User: What surface of cobalt-precorrin 5A hydrolase does this minibinder cover?

Target: MVGRPLIAGIGCRRGTSLAALSSALNDALANADRTRVDLTALASWTGKGDEPGLLALAEGWGLPLHLLDSDALTAQPVSQPSAAVTTLTGLPSVAEAAARATAGPNARPLLPRHVVGGVVVALVEGT

Starting binder: NMSKKEREEFIKEVKEWHEELMDEIGLPPKVEKLLFKAMKKLKNGEFKSKKDFIYYFRKNLPPL

This is the structural model for those sequences.
């Protein structure tokens, strides 16, 4: 598995702090037996494009942030859909779907849904 | 038609859905206003079923 890209997909409330995002991401990485240096990118939904905490996370960690639109997210075969999000919006789990869309078609979910302090993290490995 | 008990239980479920949506996508203000409007209609007994509530919400949902 050496050299496989690792993508963190992020879902969060508006105004979520950098501290909360960092804490959730570190916790998810530890849960998956990974570390910060294993990450190759962050991913989320285009609706998060102006979230200061998420932008600061990407900048501070030195990672590209990929923003996926609704069509790209809907195309993803997520393993752990959010029933509320899917029922009301038709979108799958944003975190897992964004990570999969970024990781590519043969992505492997290491951690499909991890929730800490109102932050949703998914960790997905590409090929 | 939903019974009073079924409606009360579904109201609780929609409140949980609201929290999950906030955690996942952080709902744009227009979408959150739609959810509150739909909830007011639900509390007033304006939906015959969960399916009718979901249809109303989806039909009026602005592009995400």
């Amino acid at each position: 598995m050496v050299g496989r890209p690792l993508i963190a997909g992020i879902g969060c409330r508006r105004g979520t702090s950098l501290a909360a995002l960092s804490s959730a991401l570190n916790d998810a990485l530890a849960n998956a037996d990974r570390t910060r240096v294993d990450l190759t990118a962050l991913a989320s939904w285009t609706g998060k494009g102006d979230e200061p905490g998420l932008l600061a996370l990407a900048e501070g960690w030195g990672l590209p942030l990929h923003l996926l639109d609704s069509d790209a997210l809907t195309a993803q075969p997520v393993s752990q859909p959010s029933a509320a999000v899917t029922t009301l919006t038709g979108l799958p789990s944003v975190a897992e779907a964004a990570a999969r869309a970024t990781a590519g078609p043969n992505a492997r979910p290491l951690l499909p849904r991890h929730v800490v302090g109102g932050v949703v993290v998914a960790l997905v490995e590409g090929t | 038609n939903m019974s009073k008990k079924e409606r009360e239980e579904f109201i609780k479920e929609v409140k949980e859905w609201h929290e999950e949506l906030m955690d996942e996508i952080g709902l744009p203000p227009k979408v959150e206003k739609l959810l509150f409007k739909a909830m007011k209609k639900l509390k007033n007994g304006e939906f015959k079923s969960k399916k009718d509530f979901i249809y109303y919400f989806r039909k009026n949902l602005p592009p995400l």

Expert: It covers a largely nonpolar patch formed by the target's Trp45, Ala84, Val85, Thr87, Leu88, Thr89 and Val94, bordered by Cys12, Arg13 and Arg113. The binder's first helix makes most of the contacts, joined by the following loop, the third helix and the tail. All structures and binding effects here are computed, not measured.

User: Each variant is compared with the best design so far, the parent. What about Ile54→Val with Leu61→Glu?

Expert: Third-helix Ile54 packs against the target's Thr87, and tail residue Leu61 against Thr89. The variant ranks worse and has no reliable pose. A charge replacing Leu61's nonpolar contact may be costly, but the substitutions aren't separated.

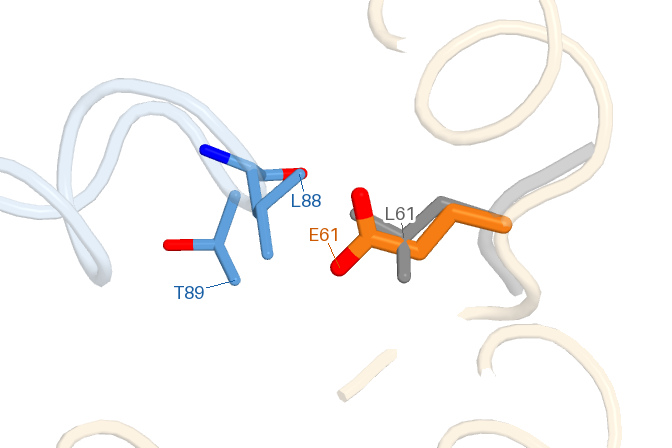
Leu61→Glu, overlaid on the parent's pose near Leu88 and Thr89, with the old side chain gray, the new orange and target residues blue. The close-ups each come from a single predicted structure, whose polar contacts are dashed; a bond that most other predictions lack is treated as absent in the text.

User: And Arg58→His?

Expert: From the third helix, Arg58 hydrogen-bonds to the target's Thr87 backbone and rests on Leu88. Histidine is predicted to bind worse. Its placement is uncertain, but it is probably too short to do both jobs.

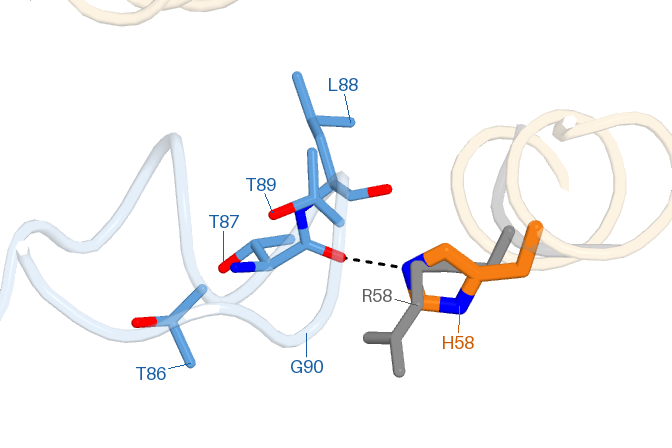
Arg58→His beside the target's Thr87 and Leu88.

User: What does Leu21→Phe do?

Expert: Leu21, in the first helix, sits against the target's Val85 and Leu88. The substitution is predicted to diminish binding. No dependable pose emerges; a rigid ring may crowd a space that suits leucine.

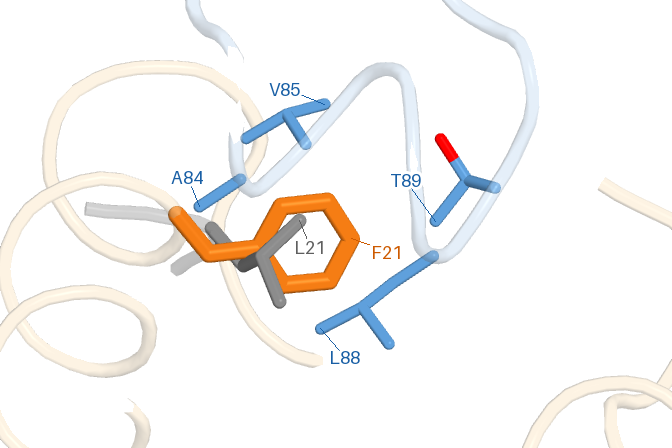
Leu21→Phe near the target's Val85 and Leu88.

User: How about Ile54→Asn?

Expert: This changes only the residue lying on the target's Thr87. It ranks worse, with an unsettled pose. A polar amide likely matches threonine's methyl group poorly, and asparagine also favors helices less.

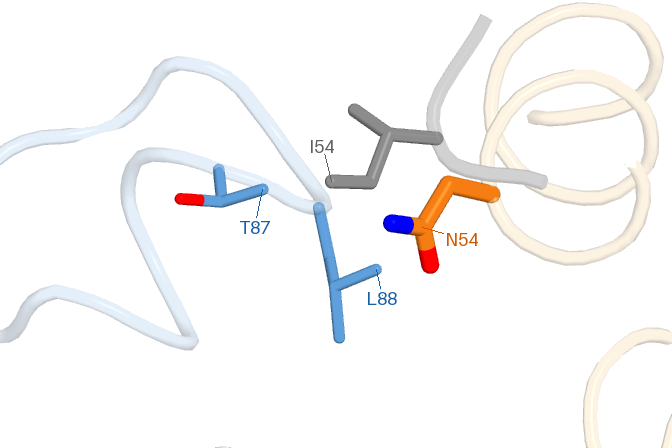
Ile54→Asn by the target's Thr87 and Leu88.

User: Asp23→Tyr together with Pro28→Met?

Expert: First-helix Asp23 makes a backbone-to-backbone hydrogen bond with the target's Cys12, forms a salt bridge with Arg13 and touches Gly118. Loop residue Pro28 lies on Trp45. The pair ranks about the same, so the parent stays. Without a trustworthy pose, I can't tell whether both are harmless or offset each other.

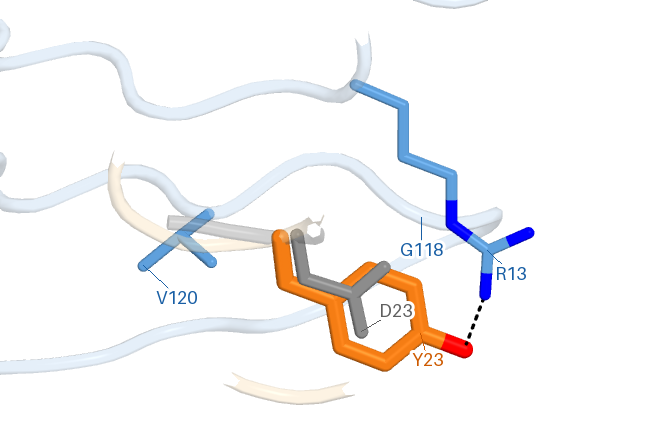
Asp23→Tyr near the target's Arg13, Gly118 and Val120.

User: What about Asp23→Pro?

Expert: The same contacts with the target's Cys12, Arg13 and Gly118 are involved. This variant is predicted to bind worse and cannot be placed reliably. Proline lacks an amide hydrogen and distorts helices, so it may disturb the backbone that meets Cys12.

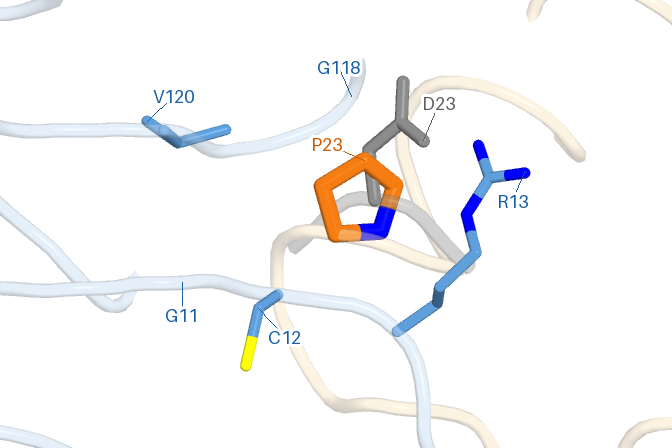
Asp23→Pro beside the target's Cys12, Arg13 and Gly118.

User: And Ile25→Met?

Expert: Ile25 ends the first helix, packing on the target's Trp45 and Val94 while its backbone hydrogen-bonds to Lys48. Methionine is predicted to boost binding, and this becomes the parent. It keeps those contacts, reaches Val85 and adds a backbone hydrogen bond to Trp45, although the binder's Leu64 leaves Leu91. A flexible, unbranched chain probably fits this nonpolar site more closely.

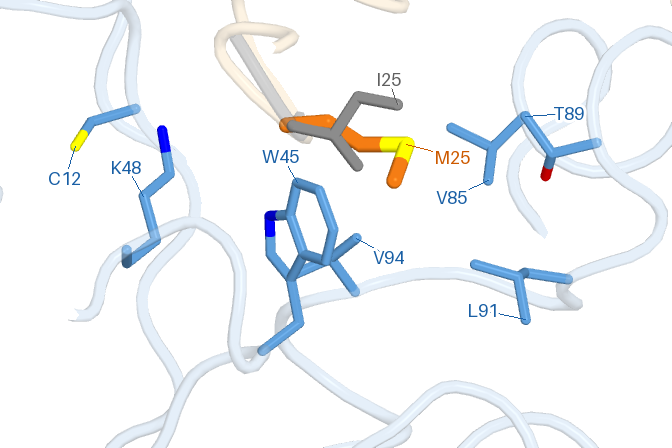
Ile25→Met among the target's Trp45, Lys48, Val85 and Val94.

User: How does Glu32→Tyr with Leu61→Phe fare?

Expert: Glu32, in the second helix, has no consistent target contact, while Leu61 touches Thr89. The variant ranks far worse, and its pose is uncertain. Both variants replacing Leu61 have lost ground, hinting that leucine fits there, though each carries another substitution.

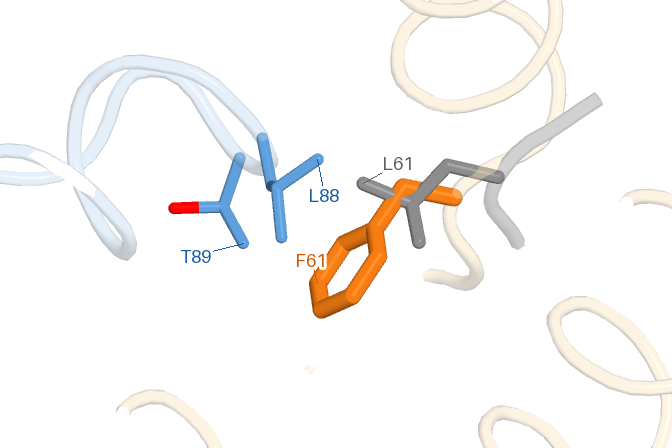
Leu61→Phe near the target's Leu88 and Thr89.

User: Glu20→Tyr with Pro29→Arg?

Expert: First-helix Glu20 hydrogen-bonds to the target's Ser82 and the Ala83 backbone, and packs on Ala84. Pro29 starts the second helix without lasting target contact. Together the substitutions are predicted to diminish binding sharply. No clear pose results, but tyrosine may fail to replace the carboxylate's hydrogen bonds, or losing proline may loosen the turn.

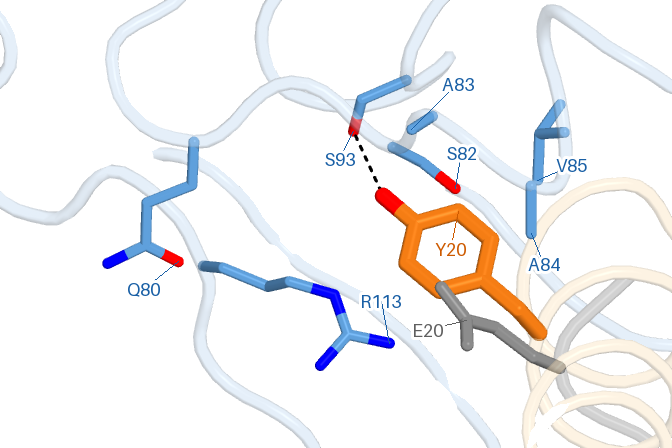
Glu20→Tyr beside the target's Ser82, Ala83 and Ala84.

User: What about Asp23→Glu with Ile54→Val?

Expert: Asp23 meets the target's Cys12, Arg13 and Gly118, and Ile54 meets Thr87. The variant ranks better, so both are carried forward. Glu23 keeps Cys12 and Gly118 but lacks the salt bridge, and Val54 still touches Thr87. Elsewhere, the binder's Glu24 gains packing on Val94, Arg58 regains its bond to Thr87, and Glu19 loses a backbone bond to Arg13. The helices may settle better, though neither substitution can be credited alone. Valine's acceptability here points to Leu61→Glu as the earlier problem.

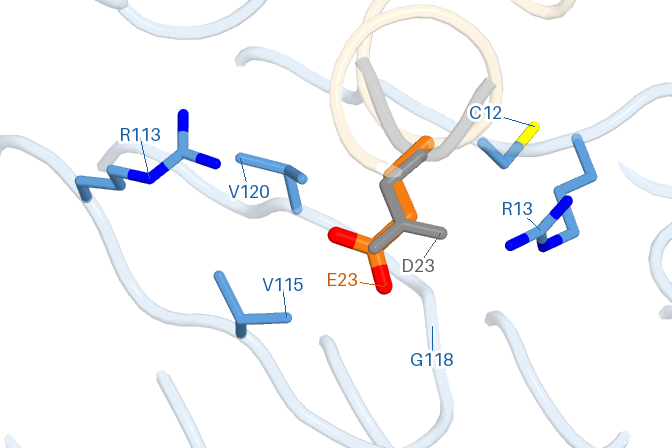
Asp23→Glu near the target's Cys12, Arg13 and Gly118.

User: And Glu19→Arg with Leu27→Ser?

Expert: First-helix Glu19 forms a salt bridge with the target's Arg13, and loop residue Leu27 grazes Arg14. This pair is predicted to bind worse. The new residues only brush those arginines, while Glu24 loses its Val94 packing and Met25 its backbone bond to Trp45. Charge repulsion or a loosened loop could be responsible.

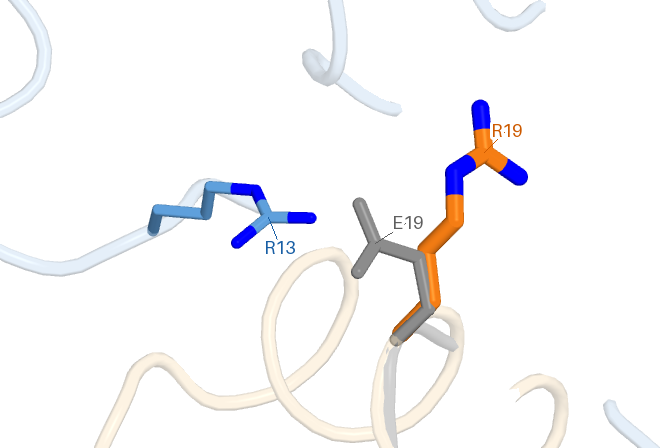
Glu19→Arg beside the target's Arg13.

User: Glu20→Tyr with Phe57→Tyr?

Expert: Glu20 contacts the target's Ser82 and Ala84, and third-helix Phe57 packs on Leu88. The variant ranks far worse, with no convincing pose. Two large losses share Tyr20, making it a suspect, though a hydroxyl beside Leu88 could also hurt.

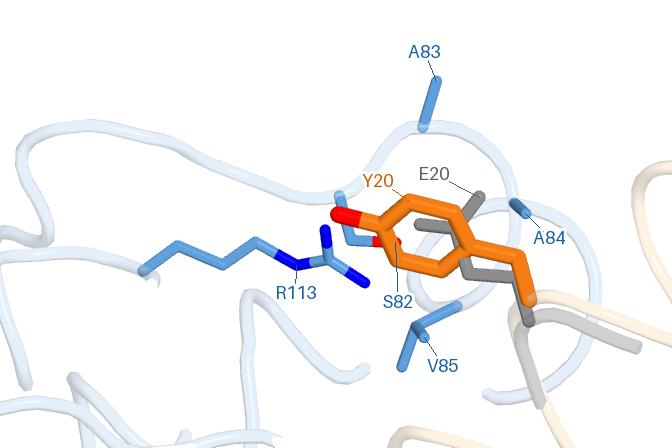
Glu20→Tyr near the target's Ser82, Ala84 and Arg113.

User: How about Pro28→Ala with Phe53→Val?

Expert: Pro28 rests on the target's Trp45, while third-helix Phe53 hardly reaches Leu88. Predicted binding is much worse, and the pose is unresolved. Since the variant with Met28 held level, the cause may be too little side chain against Trp45, or lost support within the binder from Phe53.

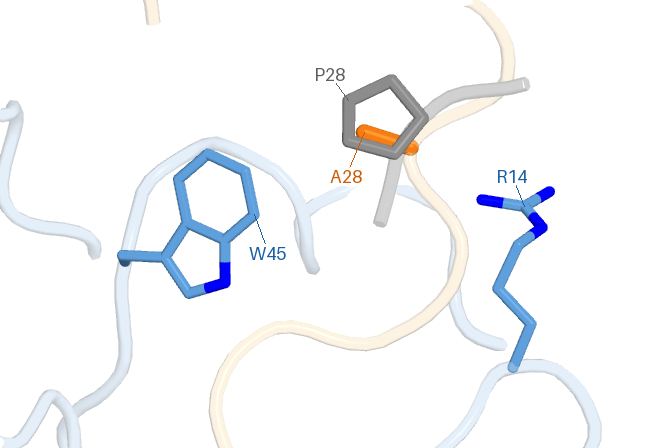
Pro28→Ala by the target's Arg14 and Trp45.

User: Glu19→Leu with Leu27→Lys?

Expert: Glu19 pairs with the target's Arg13, and Leu27 skims Arg14. These substitutions are predicted to diminish binding greatly, leaving no reliable pose. Lysine could repel Arg14, and both polar replacements of Leu27 accompany losses, but position 19 changes each time too.

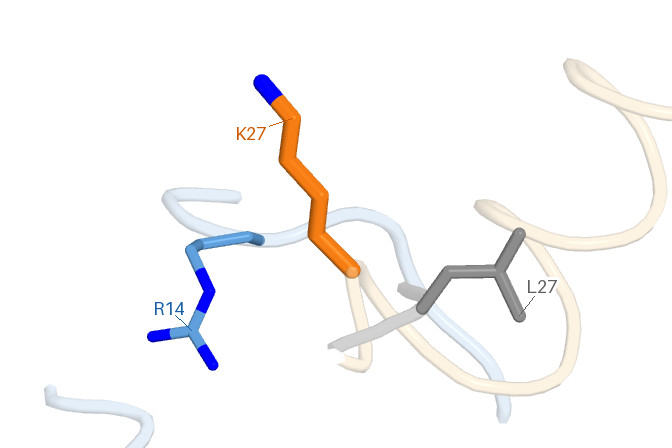
Leu27→Lys beside the target's Arg14.

User: What does Met22→Glu do?

Expert: First-helix Met22 packs on the target's Arg13, and their backbones share a hydrogen bond. Glutamate is predicted to bind better and joins the parent. Both contacts persist, while Glu24 loses its Val94 packing. No new salt bridge appears, so the contacts don't explain the gain; general attraction to Arg13 and Arg14 might.

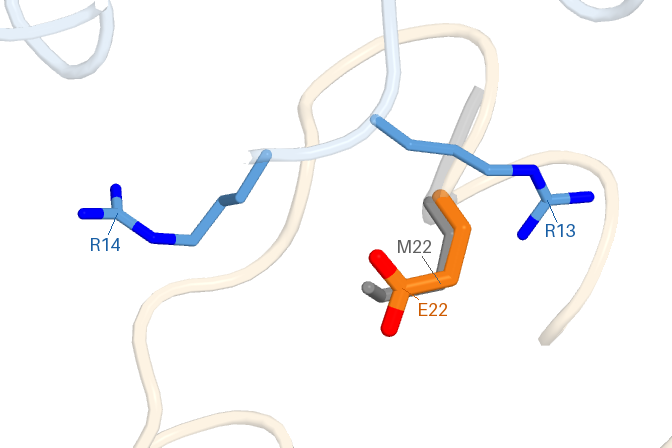
Met22→Glu near the target's Arg13 and Arg14.

User: And Glu23→Pro with Glu24→Gly?

Expert: Glu23 bonds to the target's Cys12 backbone and touches Gly118 and Val120. Glu24 packs on Ser82, Val85 and Val120, hydrogen-bonds to the Val94 backbone and pairs with Arg113. The variant ranks far worse and lacks a credible pose. Glycine removes a well-connected side chain, and both newcomers likely weaken the helix.

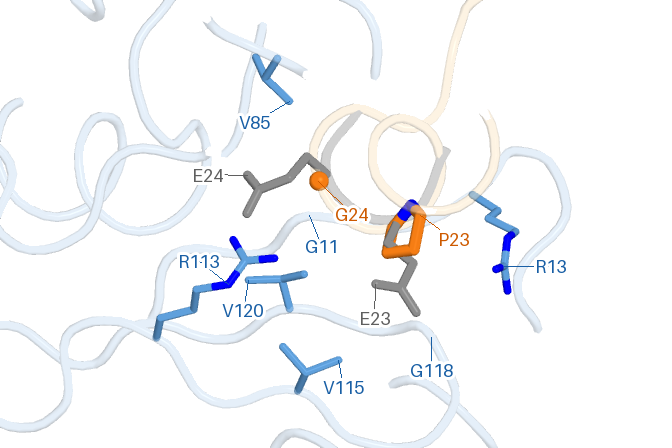
Glu23→Pro and Glu24→Gly near the target's Val85, Arg113, Gly118 and Val120.

User: What about Glu19→Ile with Val31→Met?

Expert: Glu19 holds its salt bridge to the target's Arg13, while second-helix Val31 makes no regular target contact. The pair is predicted to boost binding and is kept. Ile19 only grazes Arg13, and Met31 just reaches Thr89. Glu22 now bridges to Arg13, and Glu20 adds packing on Ser82 and a bond to the Ala84 backbone, though Met25 leaves Val94. Glu22 may be taking over Glu19's role, but neither substitution is isolated. This result also shifts suspicion for the earlier losses toward replacing Leu27.

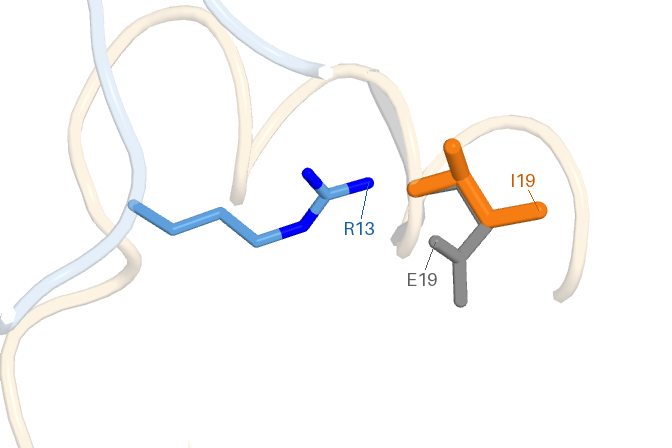
Glu19→Ile beside the target's Arg13.

User: Which design comes out best overall?

Expert: That last variant, which ranks far better than the start and has a confidently predicted interface. It carries Glu19→Ile, Met22→Glu, Asp23→Glu, Ile25→Met, Val31→Met and Ile54→Val.

Final binder: NMSKKEREEFIKEVKEWHIELEEEMGLPPKMEKLLFKAMKKLKNGEFKSKKDFVYYFRKNLPPL

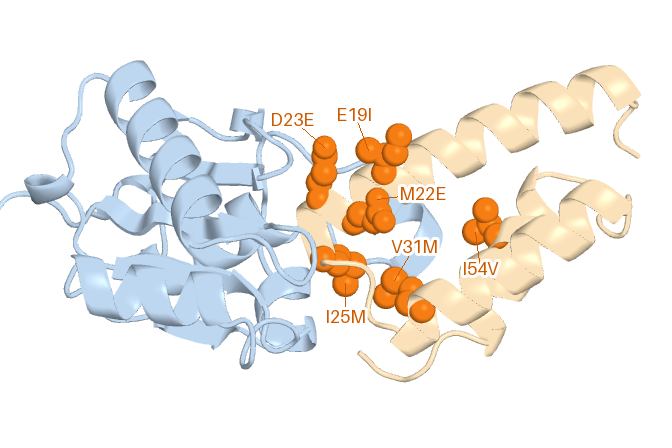
The final complex, with the target pale blue, the binder pale orange and side chains that differ from the start as orange spheres.

User: So what does this target want from a binder?

Expert: The predictions favor a first helix combining acidic and nonpolar side chains. In the final model, the binder's Glu22 and Glu23 pair with the target's Arg13, and their backbones bond to Arg13 and Cys12. Glu24 engages Arg113 and the Val94 and Ala95 backbone, Glu20 bonds around Ser82, and second-helix Glu32 pairs with Arg14. Position 19 need not be acidic, at least with Glu22 present.

On the nonpolar patch, they favor Leu21 against the target's Val85 and Leu88, flexible Met25 and Pro28 against Trp45, valine or isoleucine at 54 against Thr87, and long Arg58 over Leu88. The binder's Trp17, Phe57, Leu61 and Leu64 complete the cover.

Single substitutions argue against Phe21, Pro23, Asn54 and His58. Less certainly, because they come from pairs, the predictions disfavor Tyr20, Gly24, polar residues at 27, shrinking Pro28 and Phe53 together, and charged or aromatic replacements for Leu61.